Shaping a minibinder against an enoyl-CoA hydratase/isomerase

A single tyrosine, the only one in the target's sequence, sits on a helix in the site explored here. The target is an enoyl-CoA hydratase/isomerase from a Nitrospirota bacterium, and its partner is an 85-residue minibinder. Every structure and outcome below comes from a structural model, so the effects are plausible predictions that no experiment has checked.

Target sequence: MAGGAGLAIVCDFTLATPQAEFAFTEARIGFVPALVSAYLALQIGDKRSRDLLLTARRLSAVDAHRIGLVNEIVPEESLAQRSVGLARELLQNSPESLRATKRLMAAQNKTWLDTAVEAAMEANARARGTDDFREGISAFLEKRRPSWTDRTD

Starting binder: SSSFFIVVVIFVKLFEDDDFYEALEKFVERPEKSKKPTAKDVVSELVKALRSLLKGFKPDSLHEEASKKLLKSELDNIEKALKSS

The two are predicted to dock like this:
């Protein structure tokens, strides 16, 4: 299961074990990825975001690291030590500088993110009224494949 | 076997002030038992720190509200994974 994908996009740092996998699966159920699309594009760029969101494919930890979704791959037995080590590195820096830097980055992204989320909310509202959304939910509840997987046109 | 496939150091984009530093310091100050903490112990402390920060966070925009909801959902999922491992 692709746990933690949403966490990876809202956090400054992501450490992952080699076994981690990531997926953004809204398209599989006839839904539009709202917040995910905005944050993901900021982190890994438009082309890579389109790949992940449109295919809904699973992404390995190695590939996630290669494209910048994951900062470091860390063996499970070292994860505790590395996590604390990174936090200690940050504590060696000026608290005021770190706070100001994060505020600056947030301010630079705010208008774009608010606009993107608003557009995504509208897109999701429209998606809820579609045959594909109704079929996606129905197929999920009935534990079957959605009908669009049978198209041959 | 553990299902921990992701661990995040506590730096959520939403938290920009003194609360984030306080949480960071608490994260590095591990429990007094002091033996080698497991990955599970560290993730558990991270979840506690993030929930504390979220509790005091008041979103001031659409994306902040959405991010708060997403983070809450992800923390719930992590806690379930911690309990089942």
């Amino acid at each position: 299961m692709a746990g933690g994908a949403g966490l990876a996009i809202v956090c400054d740092f992501t450490l992952a074990t080699p076994q981690a996998e990531f997926a953004f699966t809204e398209a599989r159920i006839g839904f539009v990825p709202a917040l995910v699309s905005a944050y993901l594009a900021l982190q890994i760029g438009d082309k890579r975001s389109r790949d992940l969101l449109l295919t809904a494919r699973r992404l390995s930890a190695v590939d996630a690291h290669r494209i910048g979704l994951v900062n470091e791959i860390v063996p499970e037995e070292s994860l505790a030590q590395r996590s604390v080590g990174l936090a200690r590195e940050l504590l060696q820096n000026s608290p005021e500088s770190l706070r100001a830097t994060k505020r600056l980055m947030a301010a630079q992204n705010k208008t774009w993110l608010d606009t993107a989320v608003e557009a995504a909310m509208e897109a999701n509202a429209r998606a809820r009224g579609t045959d594909d959304f109704r079929e996606g939910i129905s197929a999920f509840l009935e534990k079957r494949r959605p009908s669009w997987t049978d198209r041959t046109d | 076997s553990s299902s921990f496939f992701i661990v995040v150091v506590i730096f959520v984009k939403l938290f920009e002030d003194d609360d984030f530093y306080e949480a960071l310091e608490k994260f590095v100050e591990r429990p007094e038992k002091s033996k080698k903490p497991t990955a599970k112990d560290v993730v558990s402390e991270l979840v506690k720190a993030l929930r504390s920060l979220l509790k005091g966070f008041k979103p001031d925009s659409l994306h902040e509200e959405a991010s708060k909801k997403l983070l809450k959902s992800e923390l719930d999922n992590i806690e379930k994974a911690l309990k089942s491992s």

Substitutions are always in the binder. Each round is compared with the best design so far, and its substitutions are carried forward only if it comes out ahead.

1. What happens with I6V/K13H? The pair is predicted to be neutral. In the binder's strand, Ile6 only grazes the target's Thr14 to Ala16, while Val6 rests against its Phe22. In the following loop, His13 keeps the backbone hydrogen bond to target Val10 and swaps a bond to the backbone of Ile9 for one to Cys11, apparently an even trade.

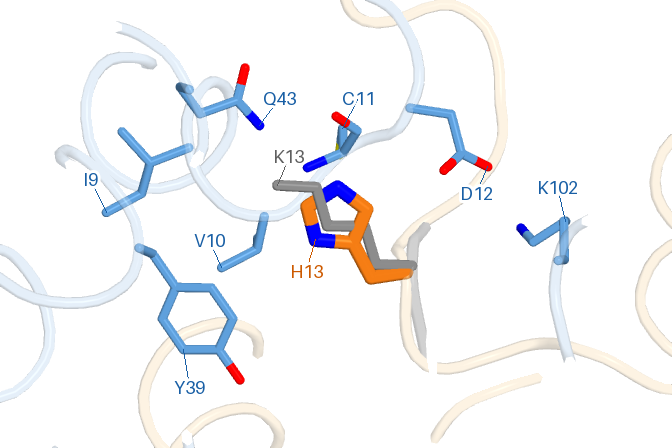
K13H beside Ile9, Val10 and Cys11, with the old side chain in gray, the new one in orange and target residues in blue. The close-ups each come from a single predicted structure, whose polar contacts are dashed; the text counts only contacts that most of the models share.

2. How do two aromatic side chains, T38W/S61Y, fare? They come out behind in the prediction. Trp38, in a binder loop, covers the target's Leu79 and Ala80, but binder Ala39 and Val42 lose their hold on those same residues. Tyr61 gives up serine's hydrogen bond to target Asp114 and lies against Ala106, Ala107 and Lys110. The added bulk may displace as much as it adds, though neither substitution can be singled out.

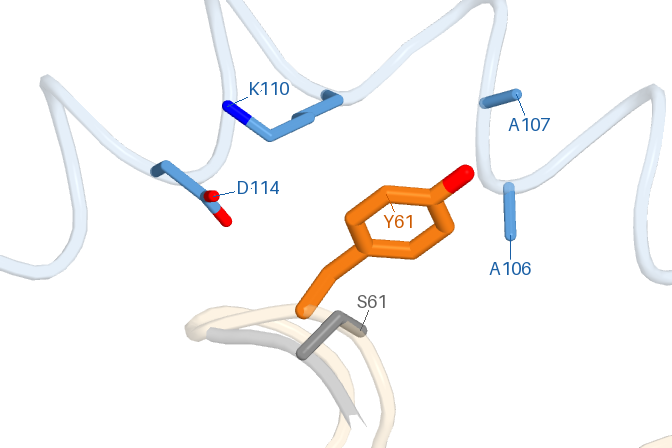
S61Y near target Ala106, Ala107, Lys110 and Asp114, with the old binder laid onto the new pose.

3. What about E25Y/S67F? Predicted affinity holds level. On the binder's first helix, Tyr25 only brushes target Leu91, which the glutamate leaned on. On the third, Phe67 replaces a hydrogen bond to the target's tyrosine, Tyr39, with nonpolar contact to that ring and Val10. Gains and losses seem to cancel.

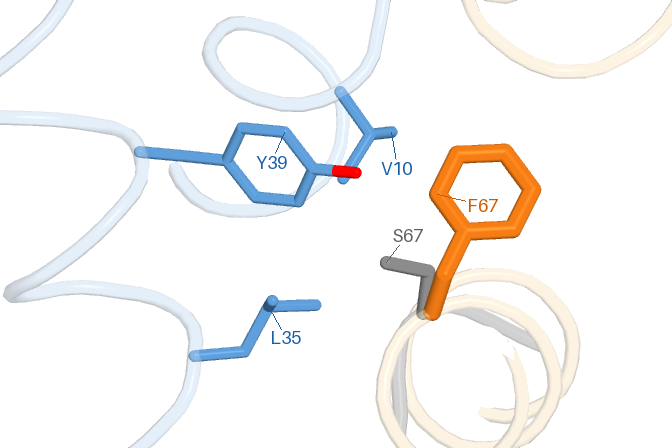
S67F among target Val10, Leu35 and Tyr39.

4. Does K13S/L14Q change the picture? This design is predicted to bind better and becomes the best design so far. Ser13 retains the backbone bond to target Val10 and touches Asp12. Leu14 had no lasting contact, whereas Gln14 reaches the target's Tyr39, Leu42 and Leu113 and hydrogen-bonds to Asn109. An amide that can both donate and accept bonds may suit this partly polar patch, but the credit belongs to the pair.

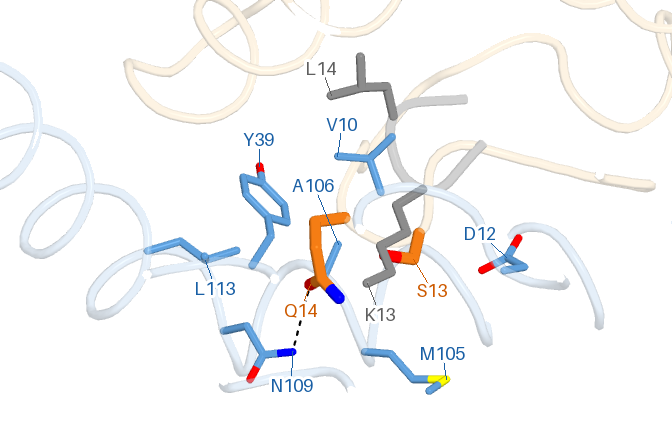
K13S/L14Q with target Val10, Asp12, Tyr39, Asn109 and Leu113.

5. What do two leucines, P31L/S67L, do? Predicted affinity rises, and both are carried forward. Pro31 made no stable contact from the first helix, but Leu31 settles on target Val84, as does its binder neighbor Glu32. Leu67 trades the hydrogen bond to target Tyr39 for contact with Val10. Leucine suits both a helix and a valine partner, which may explain the gain, although the two effects cannot be separated.

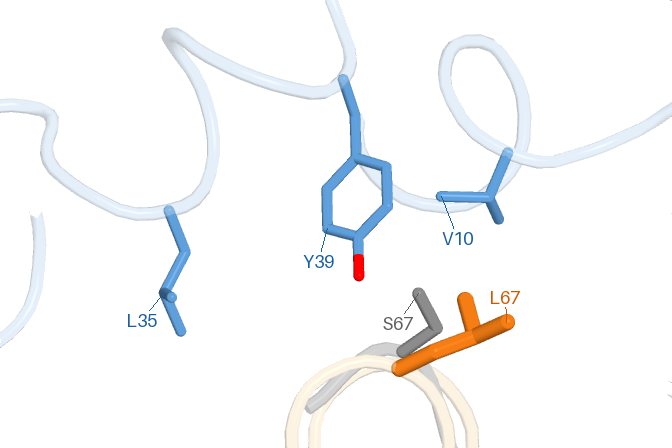
S67L facing target Val10, Leu35 and Tyr39.

6. Where does S61A/L67M land? It comes out even with the best design so far. Met67 spans the target's Val10 and Tyr39, while Ala61 loses the hydrogen bond to Asp114. Unless methionine compensates, that bond is dispensable, which suggests its loss alone does not account for round 2.

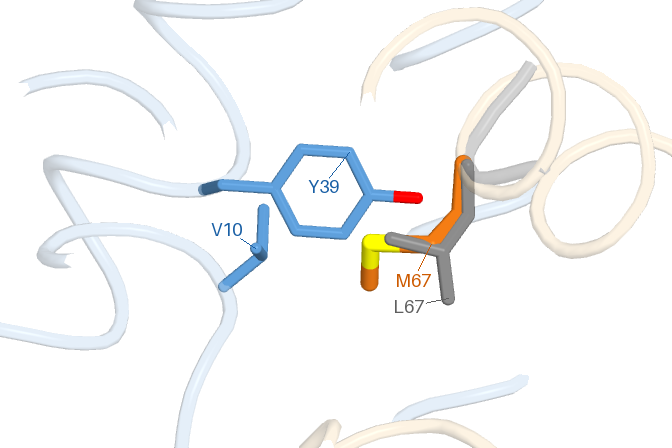
L67M alongside target Val10 and Tyr39.

7. How does the model respond to F5Y/L70G? Predicted binding stays much the same, although the binder shifts its pose. Tyr5, in the opening loop, meets target Ala20, while binder residues 6 and 7 lose contacts, including a backbone bond to target Leu15. Leu70 only skimmed the target's Gly6 and Val10, so glycine may remove little. The contacts do not explain why the shift costs nothing.

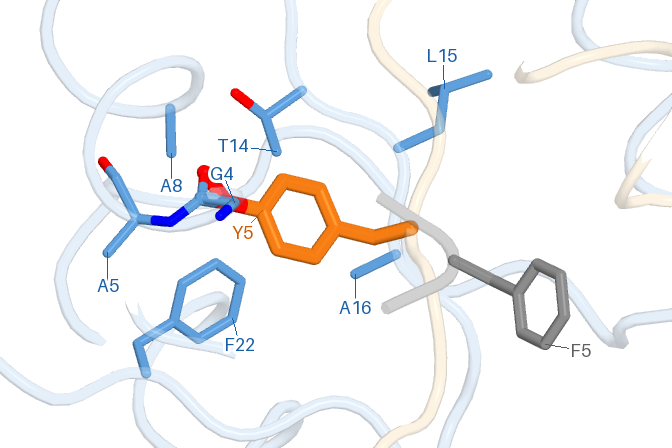
F5Y near target Thr14, Leu15, Ala16 and Phe22.

8. What comes of D17E/E32W, both on the first helix? The combination is predicted to be deleterious. Glu17 engages target Arg99 just as aspartate did, backbone hydrogen bond included. Trp32 lies against target Arg88 but cannot form the glutamate's salt bridge, and the contact with Val84 goes too. The lost charge pair is the likelier cause.

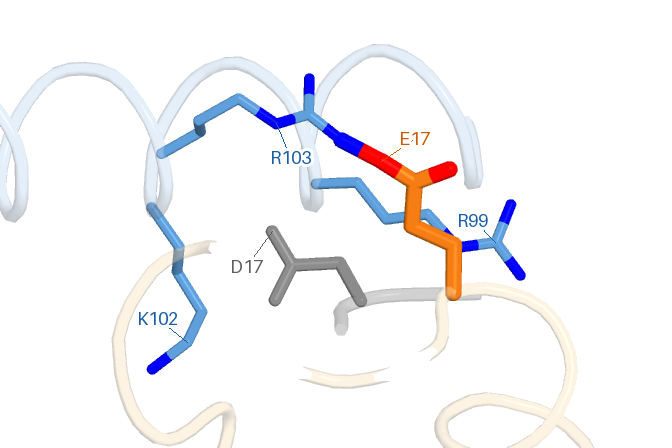
D17E by target Arg99, Lys102 and Arg103.

9. What if D17E has a different partner, as in I10L/D17E? The prediction shows no real change. Binder loop residue 10 touches the target only lightly as either isoleucine or leucine, and Glu17 now merely grazes target Arg99 and Lys102. Since D17E is tolerated here, suspicion for round 8 falls more firmly on E32W.

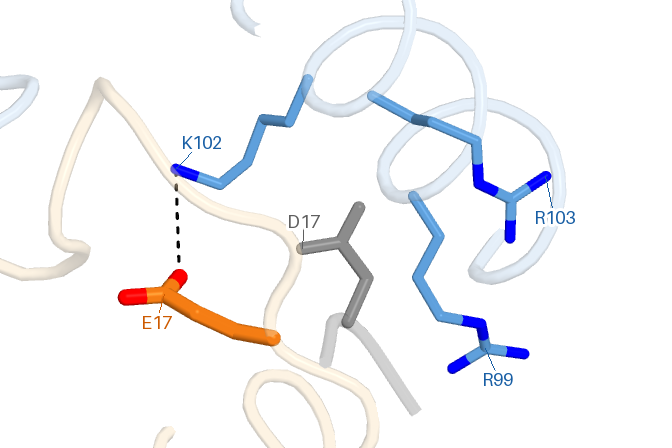
D17E, here paired with I10L, beside target Arg99, Lys102 and Arg103.

10. How does V9A/L31N compare? Predicted affinity falls. The binder's Val9, just past its strand, lay against target Phe13 and Leu86, whereas the shorter alanine contacts Cys11 instead. Asn31 still meets target Val84 but offers a polar amide to a nonpolar surface, and binder Glu32 slips off that valine. Either loss of hydrophobic contact could be responsible.

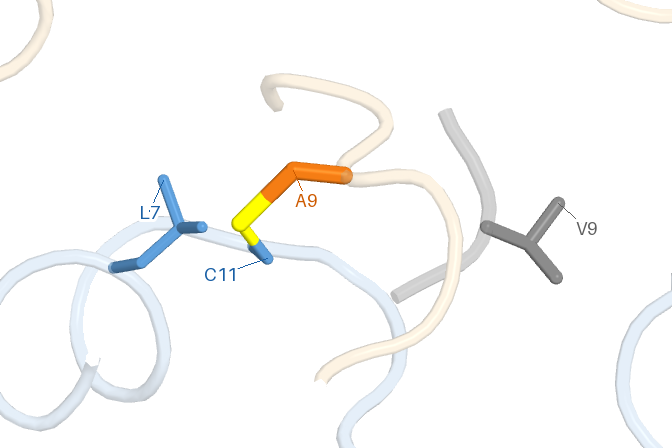
V9A near target Leu7 and Cys11, with the old binder laid onto the new pose.

11. Does S3P/V8N make a difference? It is predicted to be neutral. Ser3 only flanked the target's loop from Gln19 to Glu21, and proline makes no consistent contact. In the binder's strand, Asn8 rests on target Cys11 as valine did, so this position seems to accept a polar group of similar size.

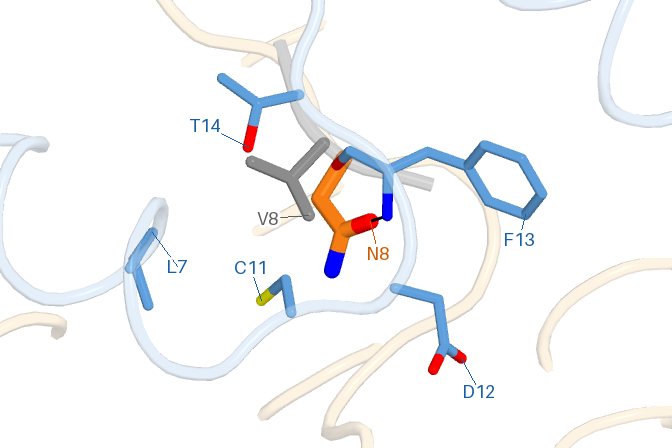
V8N next to target Leu7, Cys11 and Thr14.

12. What is the effect of V8I/E25L? The design comes out neither ahead nor behind in the prediction. Ile8 leaves target Cys11 and only skims Phe13 to Leu15. Leu25 leans on target Leu91 as the glutamate did, presumably doing no more than that residue's carbon stem.

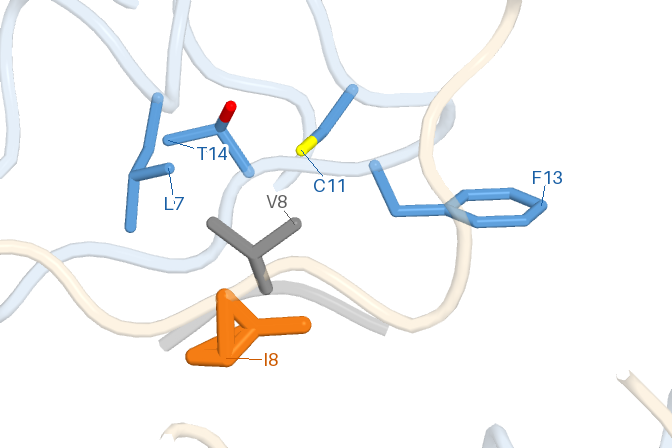
V8I with target Cys11, Phe13 and Thr14.

13. How about L24I/E25R? Predicted affinity is essentially unchanged. Ile24 occupies the same nonpolar patch as leucine, formed by the target's Ala87, Leu90 and Leu91. Arg25 reverses the charge and hardly reaches Leu91. With tyrosine, leucine and arginine all appearing in neutral rounds, binder position 25 looks undemanding.

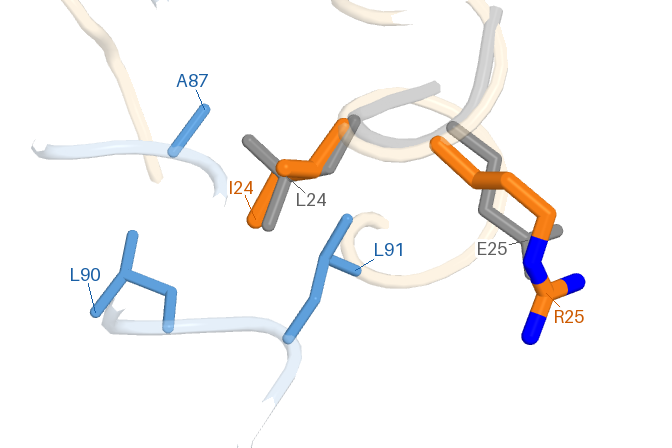
L24I/E25R opposite target Ala87, Leu90 and Leu91.

14. What does S2P/F5Y do to the start of the chain? It leaves predicted binding about where it was. Pro2 drops serine's faint contact with target Thr17, and Tyr5, like phenylalanine, only brushes Leu15 to Thr17. This end of the binder probably contributes little.

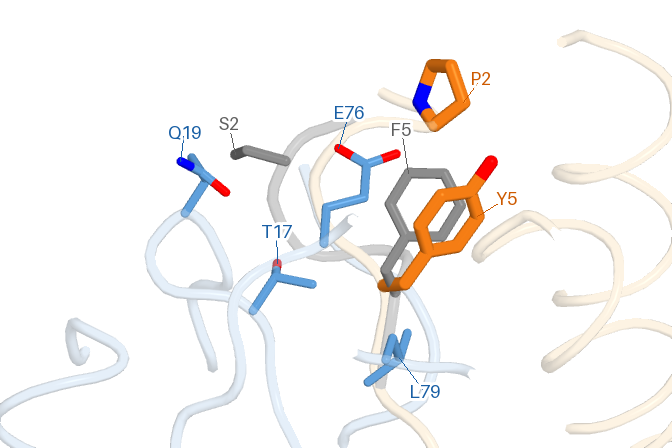
S2P/F5Y near target Thr17, Gln19, Glu76 and Leu79.

15. What follows from Y21F/V28E? The predicted effect is neutral. Without its hydroxyl, Phe21 loses hydrogen bonds to the target backbone at Leu91 and Asn93, yet the ring stays against Leu91, Pro95 and Leu98. Glu28 adds a salt bridge to target Arg88 and contact with Val84 and Ala87. One may offset the other, or both may matter little.

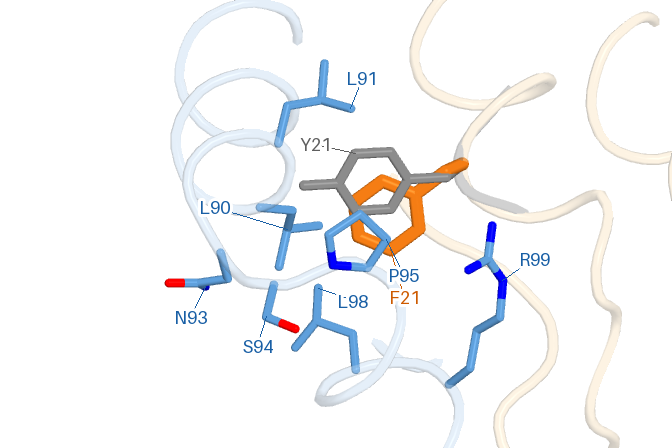
Y21F among target Leu91, Asn93, Pro95 and Leu98.

16. What happens when two side chains shrink, in I6V/L50A? The design is predicted to bind about as well as before. Val6 loses isoleucine's close fit with target Gly4 and Phe22, and Ala50, on the binder's second helix, no longer reaches target Leu7. These contacts appear expendable, perhaps because others hold the same region.

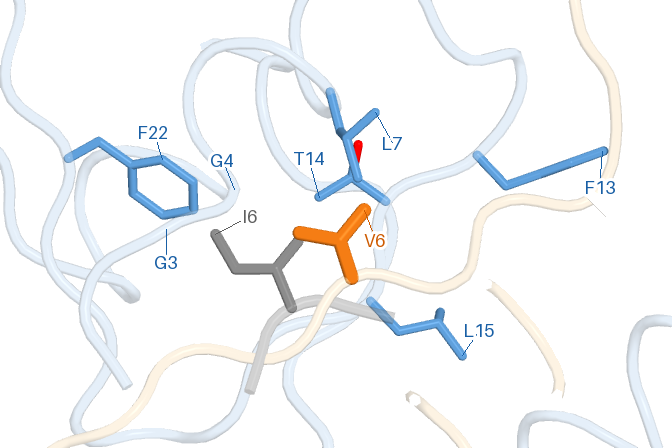
I6V beside target Gly4, Phe13, Leu15 and Phe22.

17. Where does F20L/A66L stand? It draws level in the prediction. On the first helix, Leu20 keeps target Lys102 but lets go of Leu98. On the third, Leu66 extends from target Leu35 to Met121. Elsewhere, binder Asp60 gains a salt bridge to target Lys110 while binder Leu62 loses its backbone bond to Asp114, so the changes may balance.

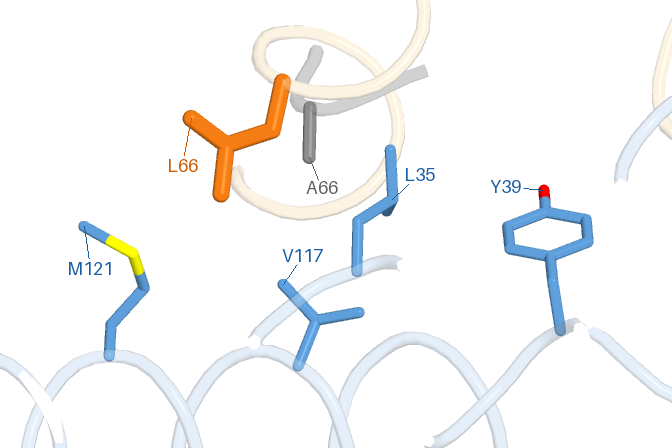
A66L with target Leu35, Val117 and Met121.

18. How is F11W/F20M received? Predicted affinity neither rises nor falls appreciably. In the binder's loop, Trp11 exchanges a backbone bond to target Lys102 for one to Asp12, and neither bond directly involves the ring. Met20 sits only loosely by target Leu98 and Lys102, suggesting that an aromatic residue is optional here.

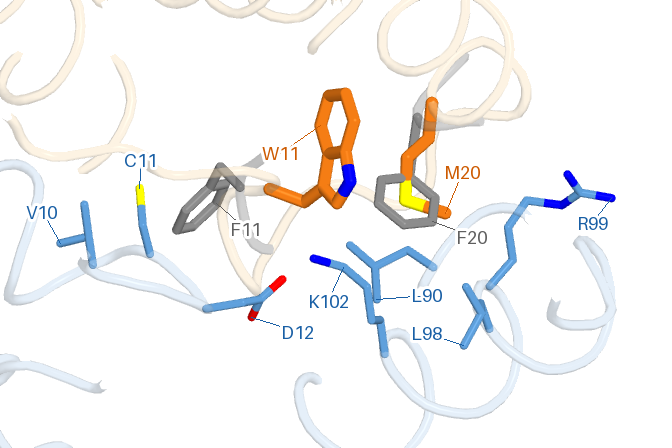
F11W/F20M around target Asp12, Leu98 and Lys102.

19. And what of V12P/F20W? This pair is predicted to be neutral. Pro12, like valine, only grazes the target's Val10, Cys11 and Lys102. Trp20 keeps Leu98 and Lys102 and adds Arg99, but binder Tyr21 loses its bond to the backbone of target Leu91. Position 20 seems to accept a range of hydrophobic shapes without rewarding extra size.

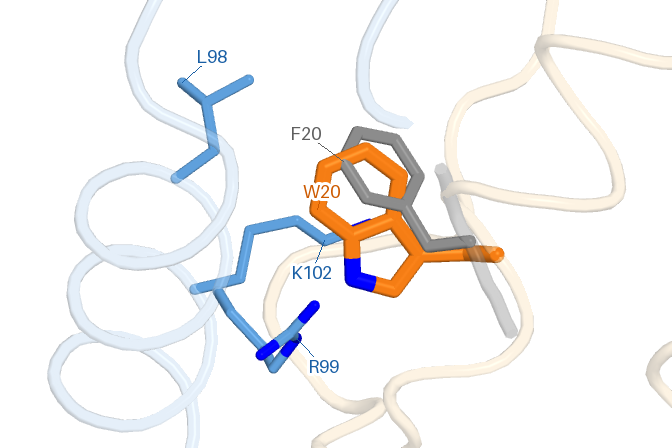
F20W against target Leu98, Arg99 and Lys102.

The overall best is the design from round 5, carrying K13S/L14Q/P31L/S67L. It comes out far ahead of the start in the prediction, and its interface is modelled with confidence. The contacts that Gln14 made in round 4 are not prominent in this model, so its role remains uncertain.

Final binder: SSSFFIVVVIFVSQFEDDDFYEALEKFVERLEKSKKPTAKDVVSELVKALRSLLKGFKPDSLHEEALKKLLKSELDNIEKALKSS

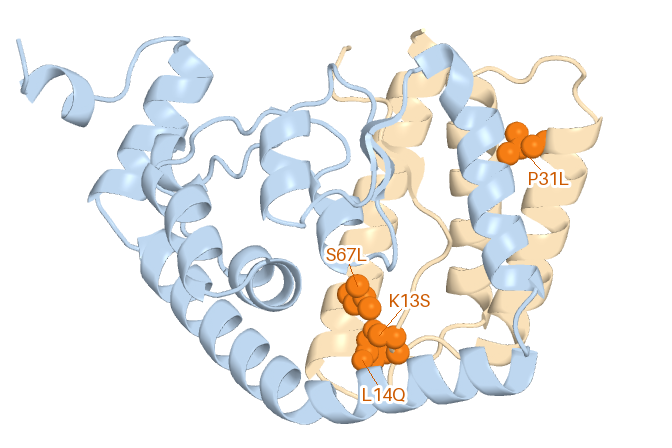
The final complex, with the target in pale blue, the binder in pale orange and the side chains that differ from the start as orange spheres.

What, then, does this target want? The predictions favor a binder whose first helix presents hydrophobic side chains to the target's surface from Val84 to Leu98: an aromatic ring at binder position 21, leucine or isoleucine at 24, leucine at 31 and a sizeable nonpolar residue at 20. Acidic residues flank this strip, with binder Asp18 pairing with target Arg99 and Glu32 with Arg88.

The binder's strand pairs with target Leu15 through the backbone of Val7, and the adjoining Val9 covers target Phe13 and Leu86. In the loop beyond, the predictions favor serine and glutamine together at 13 and 14. On the third helix, binder Leu62 and His63 engage the target around Asp114 and Val117, while leucine or methionine at 67 suits target Val10. Binder positions 2, 3, 5, 8 and 25 appear permissive.

The predictions argue against large aromatics at binder positions 38 and 61, against giving up the acid at 32 for tryptophan, and against trimming Val9 while making position 31 polar. Each warning comes from a paired substitution, so it applies most firmly to the combination tested.